Scientist: The target is barstar from Pseudonocardiaceae: MPADDQVDAVVDEVKARGAFPHVLDGSQVRDKVGALEAISAALSFPDYFGGNLDALYDCLRDLSWLQAGEHVLIWVGAEGLRAADPKAFSAIEGTLRDACEAANVARPLSVVFTD

The starting binder is this nanobody: EVQLVESGGGVVQPGGSLRLSCAASGFTISTVSMYWYRQAAGIERELIASILDDGSKKYVDSVKGRFTISRDNSENTMYLQMNSLRAEDTGLYYCARLDINSGPIIYLRLYWGQGTLVTVSS

This is the structural model for those sequences.
């Protein structure tokens, strides 16, 4: 099935469990800068976002500008970044994992990587 | 291991009915969302119906009112009742499961069956 149909299924499931979906279109993401910008846009990071991995971690642990409840980042086409810049992908994936595993009772974060 | 086996396809005339089955093993169908897709020749698979773990159901417009998704948790089997079949319903029908509840970081795994062929012809 086209990636859009698969994404719709993920969005429906996220909503069904009472969480808030955030779709990141990874089709044009090919390096670290592009990835940070795309994550910032998908999760509506505030203007003070510094555009680096430490800033990413801090924002991912905060999320106070979003509604209370679980948020799910749905990264569509993540293989594009993994293929183009595997070091950047590994670093961002690690930052996402660390942030998701950190306690945030008010705004838990989950990440789904999809095609 | 997760397995999905579709059955119930066949040849039917326009206006006819078929019931497809999706027998699941390796997991409990009531704990995940389950999906029916179809694929006509030369076209990508399309999602046509879903049943979420809470029992809620969704359909694409082209099958609404004609197709009914359901499940029997005691048999670990999902069904697609297809009524008022049309030539454009011809294709391979696949069931699928989506599991996004297994952790905070998920690499999407959409599990597919082998498919069952539905042919609507006069």
């Amino acid at each position: 099935m086209p990636a859009d149909d698969q994404v719709d299924a993920v969005v429906d499931e996220v909503k069904a469990r009472g969480a808030f979906p955030h779709v990141l279109d990874g089709s044009q993401v090919r390096d670290k800068v592009g990835a940070l910008e795309a994550i910032s846009a998908a999760l509506s990071f505030p203007d003070y976002f510094g555009g680096n991995l430490d800033a990413l971690y801090d924002c991912l642990r905060d999320l106070s500008w979003l509604q209370a409840g679980e948020h799910v980042l749905i990264w569509v086409g993540a293989e594009g970044l993994r293929a183009a810049d595997p070091k950047a992908f590994s670093a961002i994936e690690g930052t996402l994992r660390d942030a998701c595993e950190a306690a945030n009772v008010a705004r838990p974060l989950s990440v789904v990587f999809t095609d | 291991e997760v397995q999905l086996v579709e059955s119930g396809g066949g040849v039917v005339q326009p206006g006819g009915s078929l019931r497809l089955s999706c027998a699941a093993s390796g997991f409990t169908i009531s704990t995940v969302s389950m999906y029916w897709y179809r694929q006509a020749a030369g076209i990508e698979r399309e999602l046509i119906a879903s049943i979420l773990d809470d029992g809620s159901k969704k359909y694409v417009d082209s099958v609404k009112g004609r197709f009914t998704i359901s499940r029997d948790n005691s048999e670990n089997t999902m069904y697609l009742q297809m009524n008022s079949l049309r030539a454009e319903d011809t294709g391979l029908y696949y069931c699928a499961r989506l599991d996004i509840n297994s952790g905070p970081i998920i690499y999407l795994r959409l599990y597919w069956g082998q498919g069952t062929l539905v042919t609507v012809s006069s």

Colleague: Every structure and binding outcome here is a computer prediction, not a measurement.

Scientist: Numbering sequentially along each chain, tell me what the binder mutation I100T does to predicted affinity.

Colleague: Lowers it. Ile100, in CDR3, rests against the target's Val10, Glu13 and Val112, with a backbone hydrogen bond to Arg17. The variant has no reliable pose, but threonine is probably too small and polar for this partly hydrophobic patch. The starting design remains the incumbent.

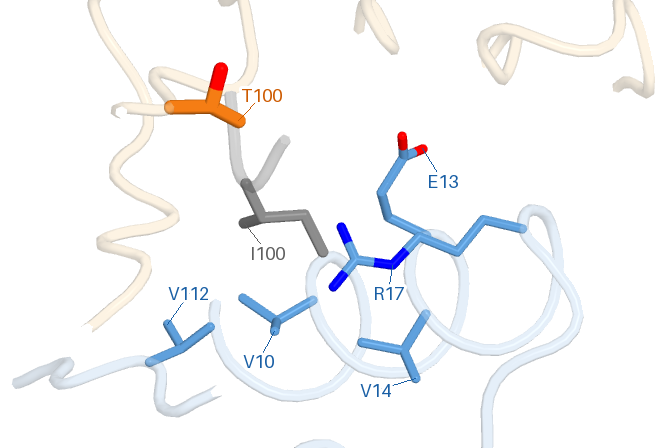
I100T laid onto the incumbent's pose, with the old side chain gray, the new one orange, and target Val10, Glu13, Val14, Arg17 and Val112 blue. Only one of the repeated predictions is pictured each time, with dashes for its possible hydrogen bonds; some don't hold up in repeat predictions, and the text doesn't count them.

Scientist: Does S33A push the expected affinity up or down?

Colleague: Down. Ser33, in CDR1, hydrogen-bonds to Glu13 on a target helix. Alanine lacks the hydroxyl, which may explain the loss, though the variant cannot be placed with confidence.

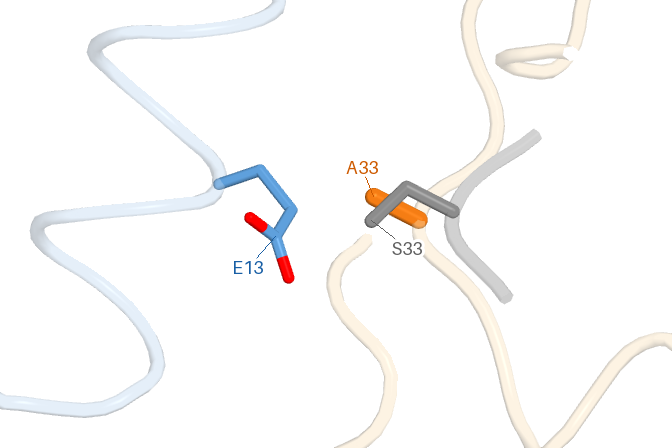
S33A beside target Glu13.

Scientist: Characterise the binding outcome of I100D.

Colleague: Impaired binding is predicted, with no dependable pose. Aspartate would replace the hydrophobic contact with target Val10 and Val112 by a negative charge near Glu13. Like threonine, it seems too polar for this site.

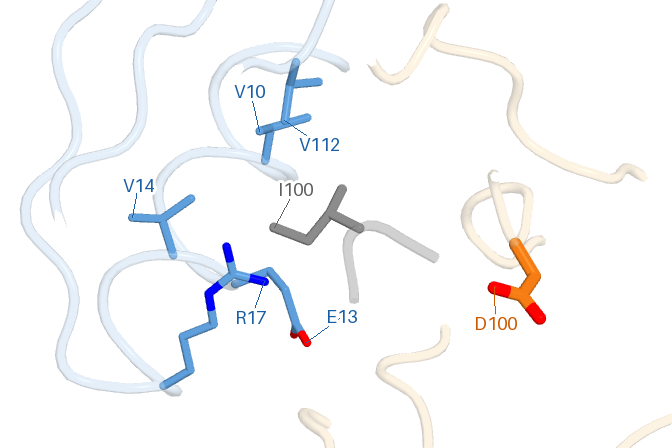
I100D laid onto the incumbent's pose, among target Val10, Glu13, Val14, Arg17 and Val112.

Scientist: After I105W, does the binder attach better than before?

Colleague: No, it is modelled to attach about as before. Ile105, in CDR3, lies against the target's helical Leu96, Arg97 and Cys100 and its strand residues Val111 and Phe113. Tryptophan keeps these partners and reaches Glu93. Meanwhile, binder Pro104 trades its packing on target Cys100 for Ser110, and binder Asp53 is no longer close to the like-charged target Glu13. There appears to be room for a large ring but no net reward, so the incumbent stays.

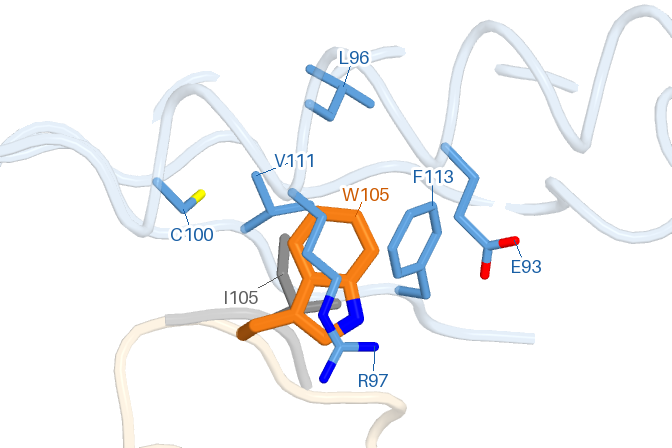
I105W with target Glu93, Leu96, Arg97, Cys100, Val111 and Phe113.

Scientist: Does N101T strengthen or weaken the complex?

Colleague: Weakens it greatly, in the prediction. Asn101, in CDR3, hydrogen-bonds to target Arg17. Threonine is also polar, but it is shorter and branched, and may not offer an oxygen where arginine needs one. Without a trustworthy pose, that remains an inference.

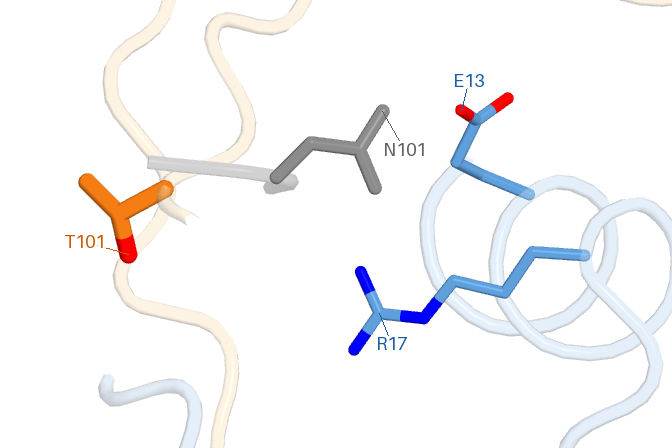
N101T laid onto the incumbent's pose, near target Glu13 and Arg17.

Scientist: Report the expected outcome of Y35M/K58H relative to the incumbent.

Colleague: Likely comparable. In CDR1, Tyr35 packs against target Ala9, whereas methionine only grazes Ala9 and Glu13. In CDR2, Lys58 forms a salt bridge with target Asp12, whereas histidine leans on Ala16 and hydrogen-bonds to its backbone. Binder Leu47, Leu98 and Ile100 gain packing against target Asp12, Glu13 and Arg17, respectively, while binder Glu44 leaves target Pro2 and binder Asp53 again parts from Glu13. Gains and losses may cancel, and neither mutation is kept.

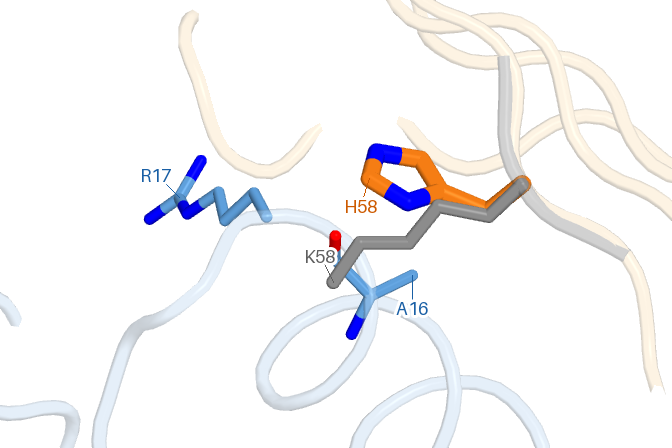
K58H, with the old binder laid onto the new pose, beside target Ala16 and Arg17.

Scientist: Tell me what L52W does to affinity for the target.

Colleague: It is predicted to lower it. Leu52, in CDR2, sits against target Ala16. No convincing pose emerges for tryptophan, whose ring may be too bulky to fit so close to the helix.

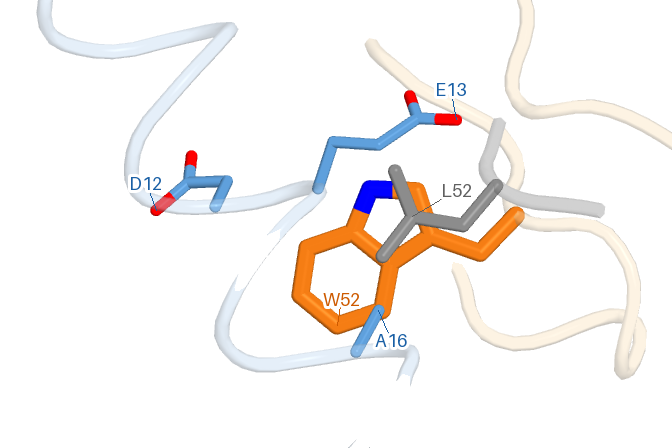
L52W near target Asp12, Glu13 and Ala16.

Scientist: In your opinion, does Y107I push affinity up or down?

Colleague: Far down, as computed. Tyr107, in CDR3, hydrogen-bonds to target Glu93 and Arg97 and packs against Glu93 and Phe113. Isoleucine offers neither the hydroxyl nor the flat ring. Its pose is uncertain, and this step cannot tell us which loss matters more.

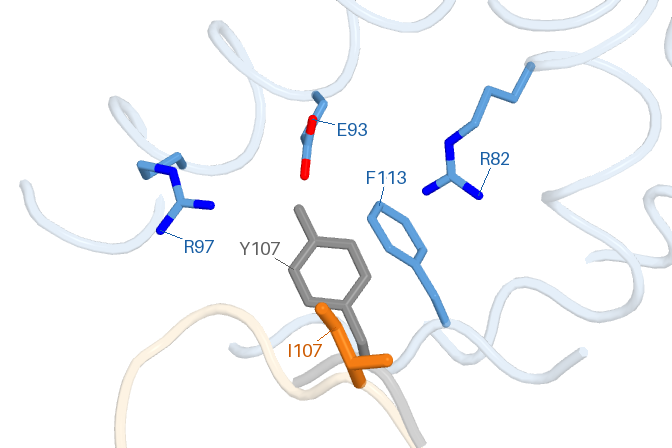
Y107I with target Arg82, Glu93, Arg97 and Phe113.

Scientist: How would you characterise binding after K58N?

Colleague: Impaired, by prediction, and the pose is unresolved. Short, neutral asparagine cannot reproduce the salt bridge from Lys58 to target Asp12. Histidine also gives up that bridge, but it comes with Y35M and with new contacts that may compensate.

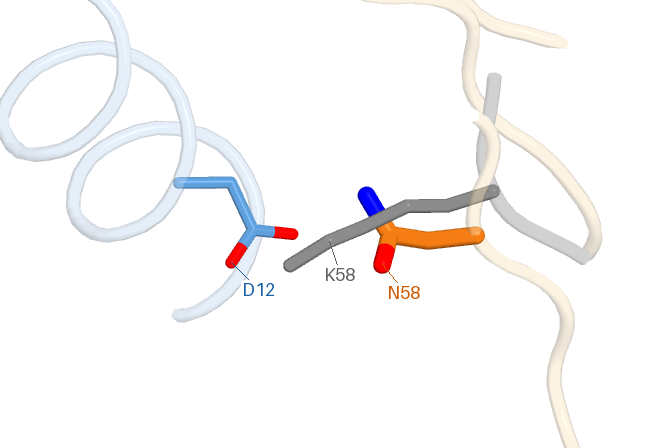
K58N beside target Asp12.

Scientist: Could you say whether the binder attaches better after I105P?

Colleague: It is predicted to attach far less well, with no credible pose. Ile105 packs between the target's helix and strand, and its neighbours Pro104 and Ile106 make backbone hydrogen bonds to that strand, at Val111 and Phe113. A second consecutive proline could distort this pairing as well as reduce the packing. That would explain why tryptophan is tolerated here and proline is not.

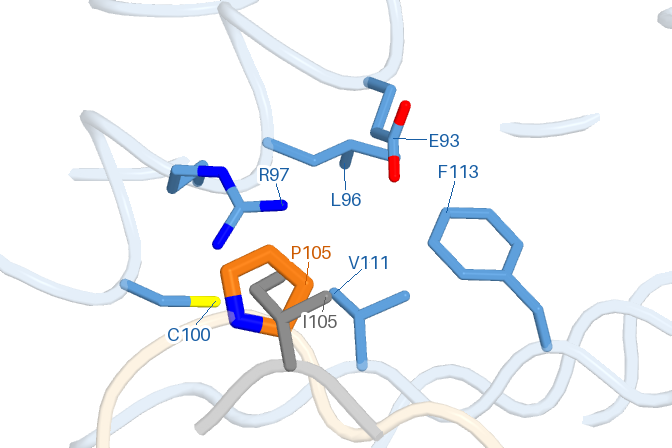
I105P among target Glu93, Leu96, Arg97, Cys100, Val111 and Phe113.

Scientist: Does L110I strengthen or weaken the modelled complex?

Colleague: Strengthens it, and this variant becomes the incumbent. Leu110, in CDR3, only brushes target Gln6, while isoleucine packs against it. Branching nearer the backbone presumably puts its bulk in a more useful place. Binder Asp53 also ends up clear of target Glu13, but that happens in earlier steps without a gain, so packing is the likelier reason.

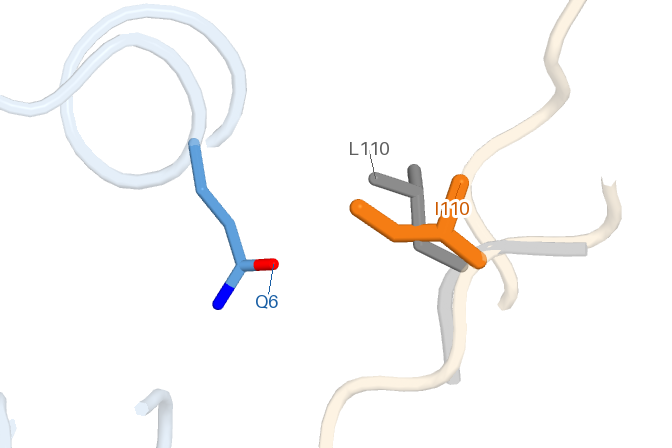
L110I beside target Gln6.

Scientist: Report the expected outcome of L52V against this incumbent.

Colleague: Likely impaired. Leu52 now rests on target Asp12, whereas valine loses that contact and scarcely reaches Ala16. Binder Leu47 also comes away from target Asp5. Together with the tryptophan result, this suggests that position 52 needs about the reach of leucine.

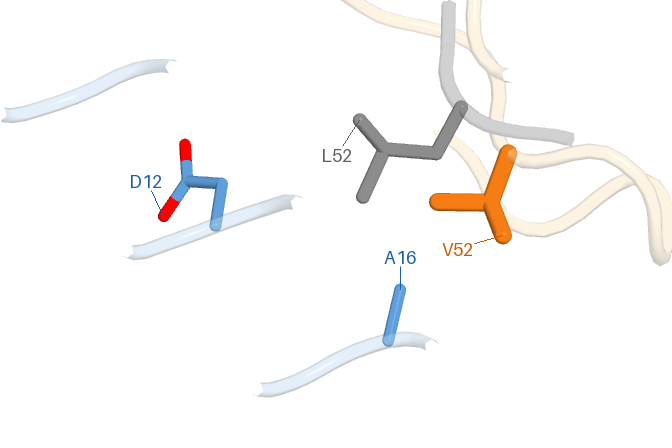
L52V with target Asp12 and Ala16.

Scientist: What does Y107R/L108I do to predicted affinity?

Colleague: Lowers it sharply. In the incumbent's CDR3, Tyr107 hydrogen-bonds to target Glu93 and lies against Phe113. Binder Leu108 contacts target Gln6, Val10 and Thr114, and pairs backbone to backbone with Phe113. Arginine removes the aromatic ring, and isoleucine may fit the neighbouring site poorly. With both changed and no reliable pose, neither can be singled out.

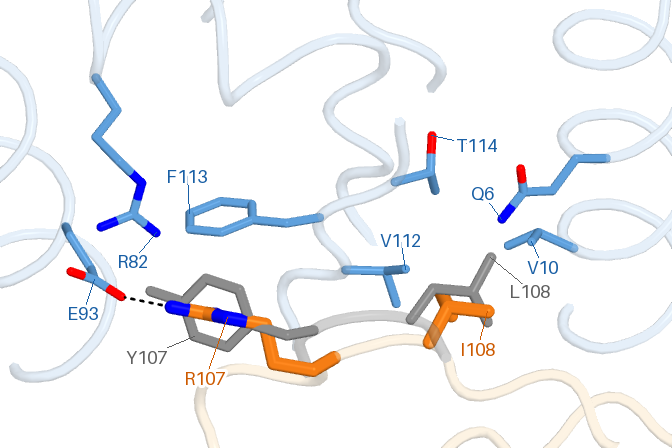
Y107R/L108I with target Gln6, Val10, Arg82, Glu93, Val112, Phe113 and Thr114.

Scientist: Which way does D53S push affinity, up or down?

Colleague: Up, according to the prediction, so it joins L110I in the incumbent. Asp53, in CDR2, makes only glancing contact with target Ala16. Serine hydrogen-bonds to target Glu13 through both backbone and side chain. A neutral hydroxyl can plausibly approach a carboxylate that would repel aspartate. Binder Asp54, Ile100 and Ile105 also gain packing against target Ala16, Val10 and Cys100, respectively, although binder Leu47 loses target Asp5.

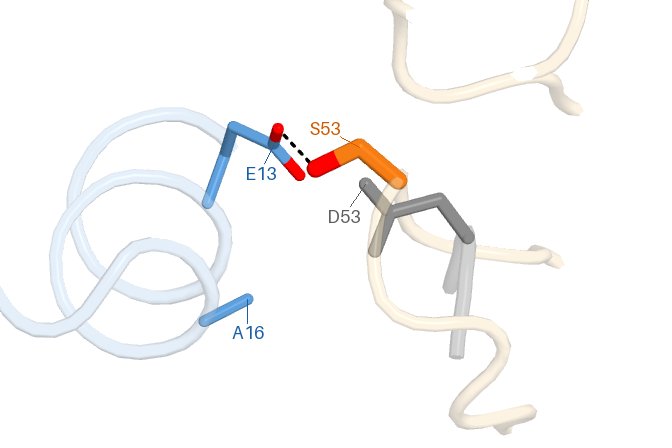
D53S near target Glu13 and Ala16.

Scientist: Characterise the binding outcome of P104R/I106V.

Colleague: Improved binding is predicted, and both mutations are carried forward. In CDR3, Arg104 touches target Cys100 and pairs with the backbone of Val111, just as proline does. Binder Val106 keeps isoleucine's backbone hydrogen bonds to target Val111 and Phe113. The contacts do not explain the gain, and neither mutation can take the credit alone.

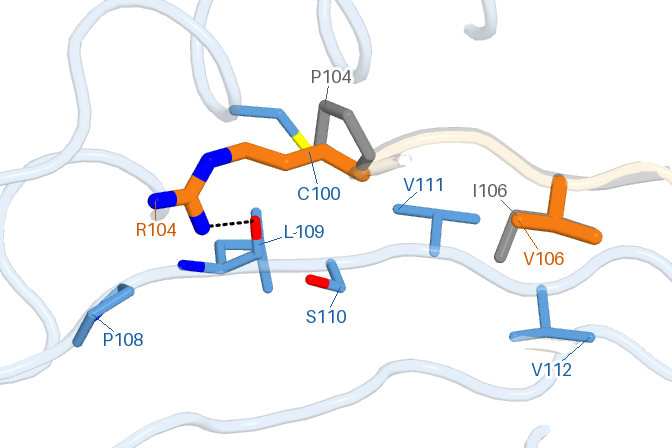
P104R/I106V with target Cys100, Pro108, Leu109, Ser110, Val111 and Val112.

Scientist: With I100T made on this incumbent, does the binder attach better?

Colleague: No, it is expected to attach less well, so isoleucine stays. Ile100 now packs against target Val10, Glu13, Val14 and Val112. Threonine keeps Val10 and Glu13 and hydrogen-bonds to Arg17, but loses Val14 and Val112. Target Glu13 gains hydrogen bonds from binder Ser33 while losing those from Asn101 and the Ser53 backbone. Binder Ile105 picks up target Leu96, and binder Tyr37 loses its bond to target Asp5. The missing hydrophobic packing is a likely cause, consistent with both earlier steps at this position.

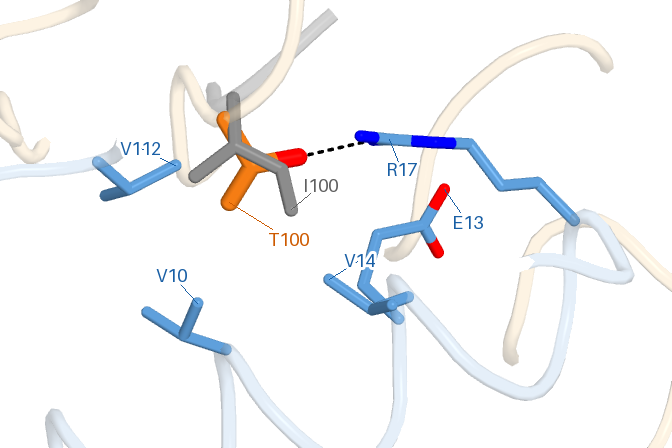
I100T among target Val10, Glu13, Val14, Arg17 and Val112.

Scientist: Which design ranks best overall?

Colleague: The one carrying D53S/P104R/I106V/L110I, predicted to bind far better than the start: EVQLVESGGGVVQPGGSLRLSCAASGFTISTVSMYWYRQAAGIERELIASILSDGSKKYVDSVKGRFTISRDNSENTMYLQMNSLRAEDTGLYYCARLDINSGRIVYLRIYWGQGTLVTVSS

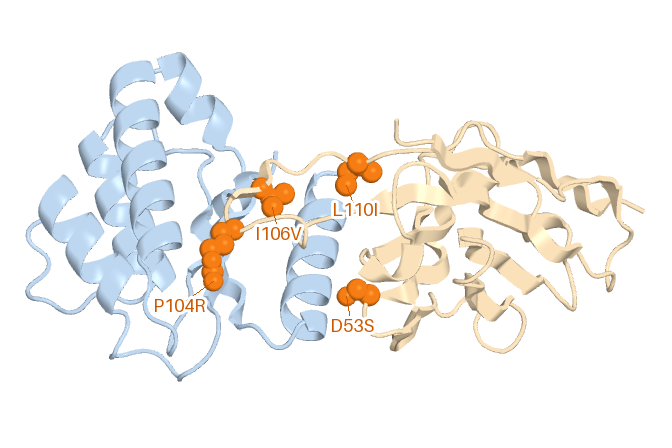
The whole final complex, with the target pale blue, the binder pale orange and the side chains that differ from the start as orange spheres.

Scientist: What does this target want from a binder?

Colleague: The predictions favor a CDR3 whose backbone, at positions 104, 106 and 108, pairs with the target strand at Val111 and Phe113. Along that loop, they favor hydrophobic isoleucine at 100, asparagine at 101 for target Arg17, a sizeable nonpolar side chain at 105, and tyrosine at 107 for target Glu93 and Phe113. Binder Arg104 and Val106 are favored as a pair, with Leu108 and Ile110 covering target Gln6.

In CDR2, facing the target's acidic helix, they favor leucine at 52, a small hydrogen-bond donor at 53 for target Glu13, and lysine at 58 for target Asp12, although histidine is comparable alongside Y35M. They also prefer serine to alanine at 33 in CDR1.

They weigh against small polar or acidic side chains at 100, a negative charge at 53, and a much bulkier or a shorter side chain at 52. The largest predicted losses come with threonine at 101, proline at 105, and the variants that give up the tyrosine at 107.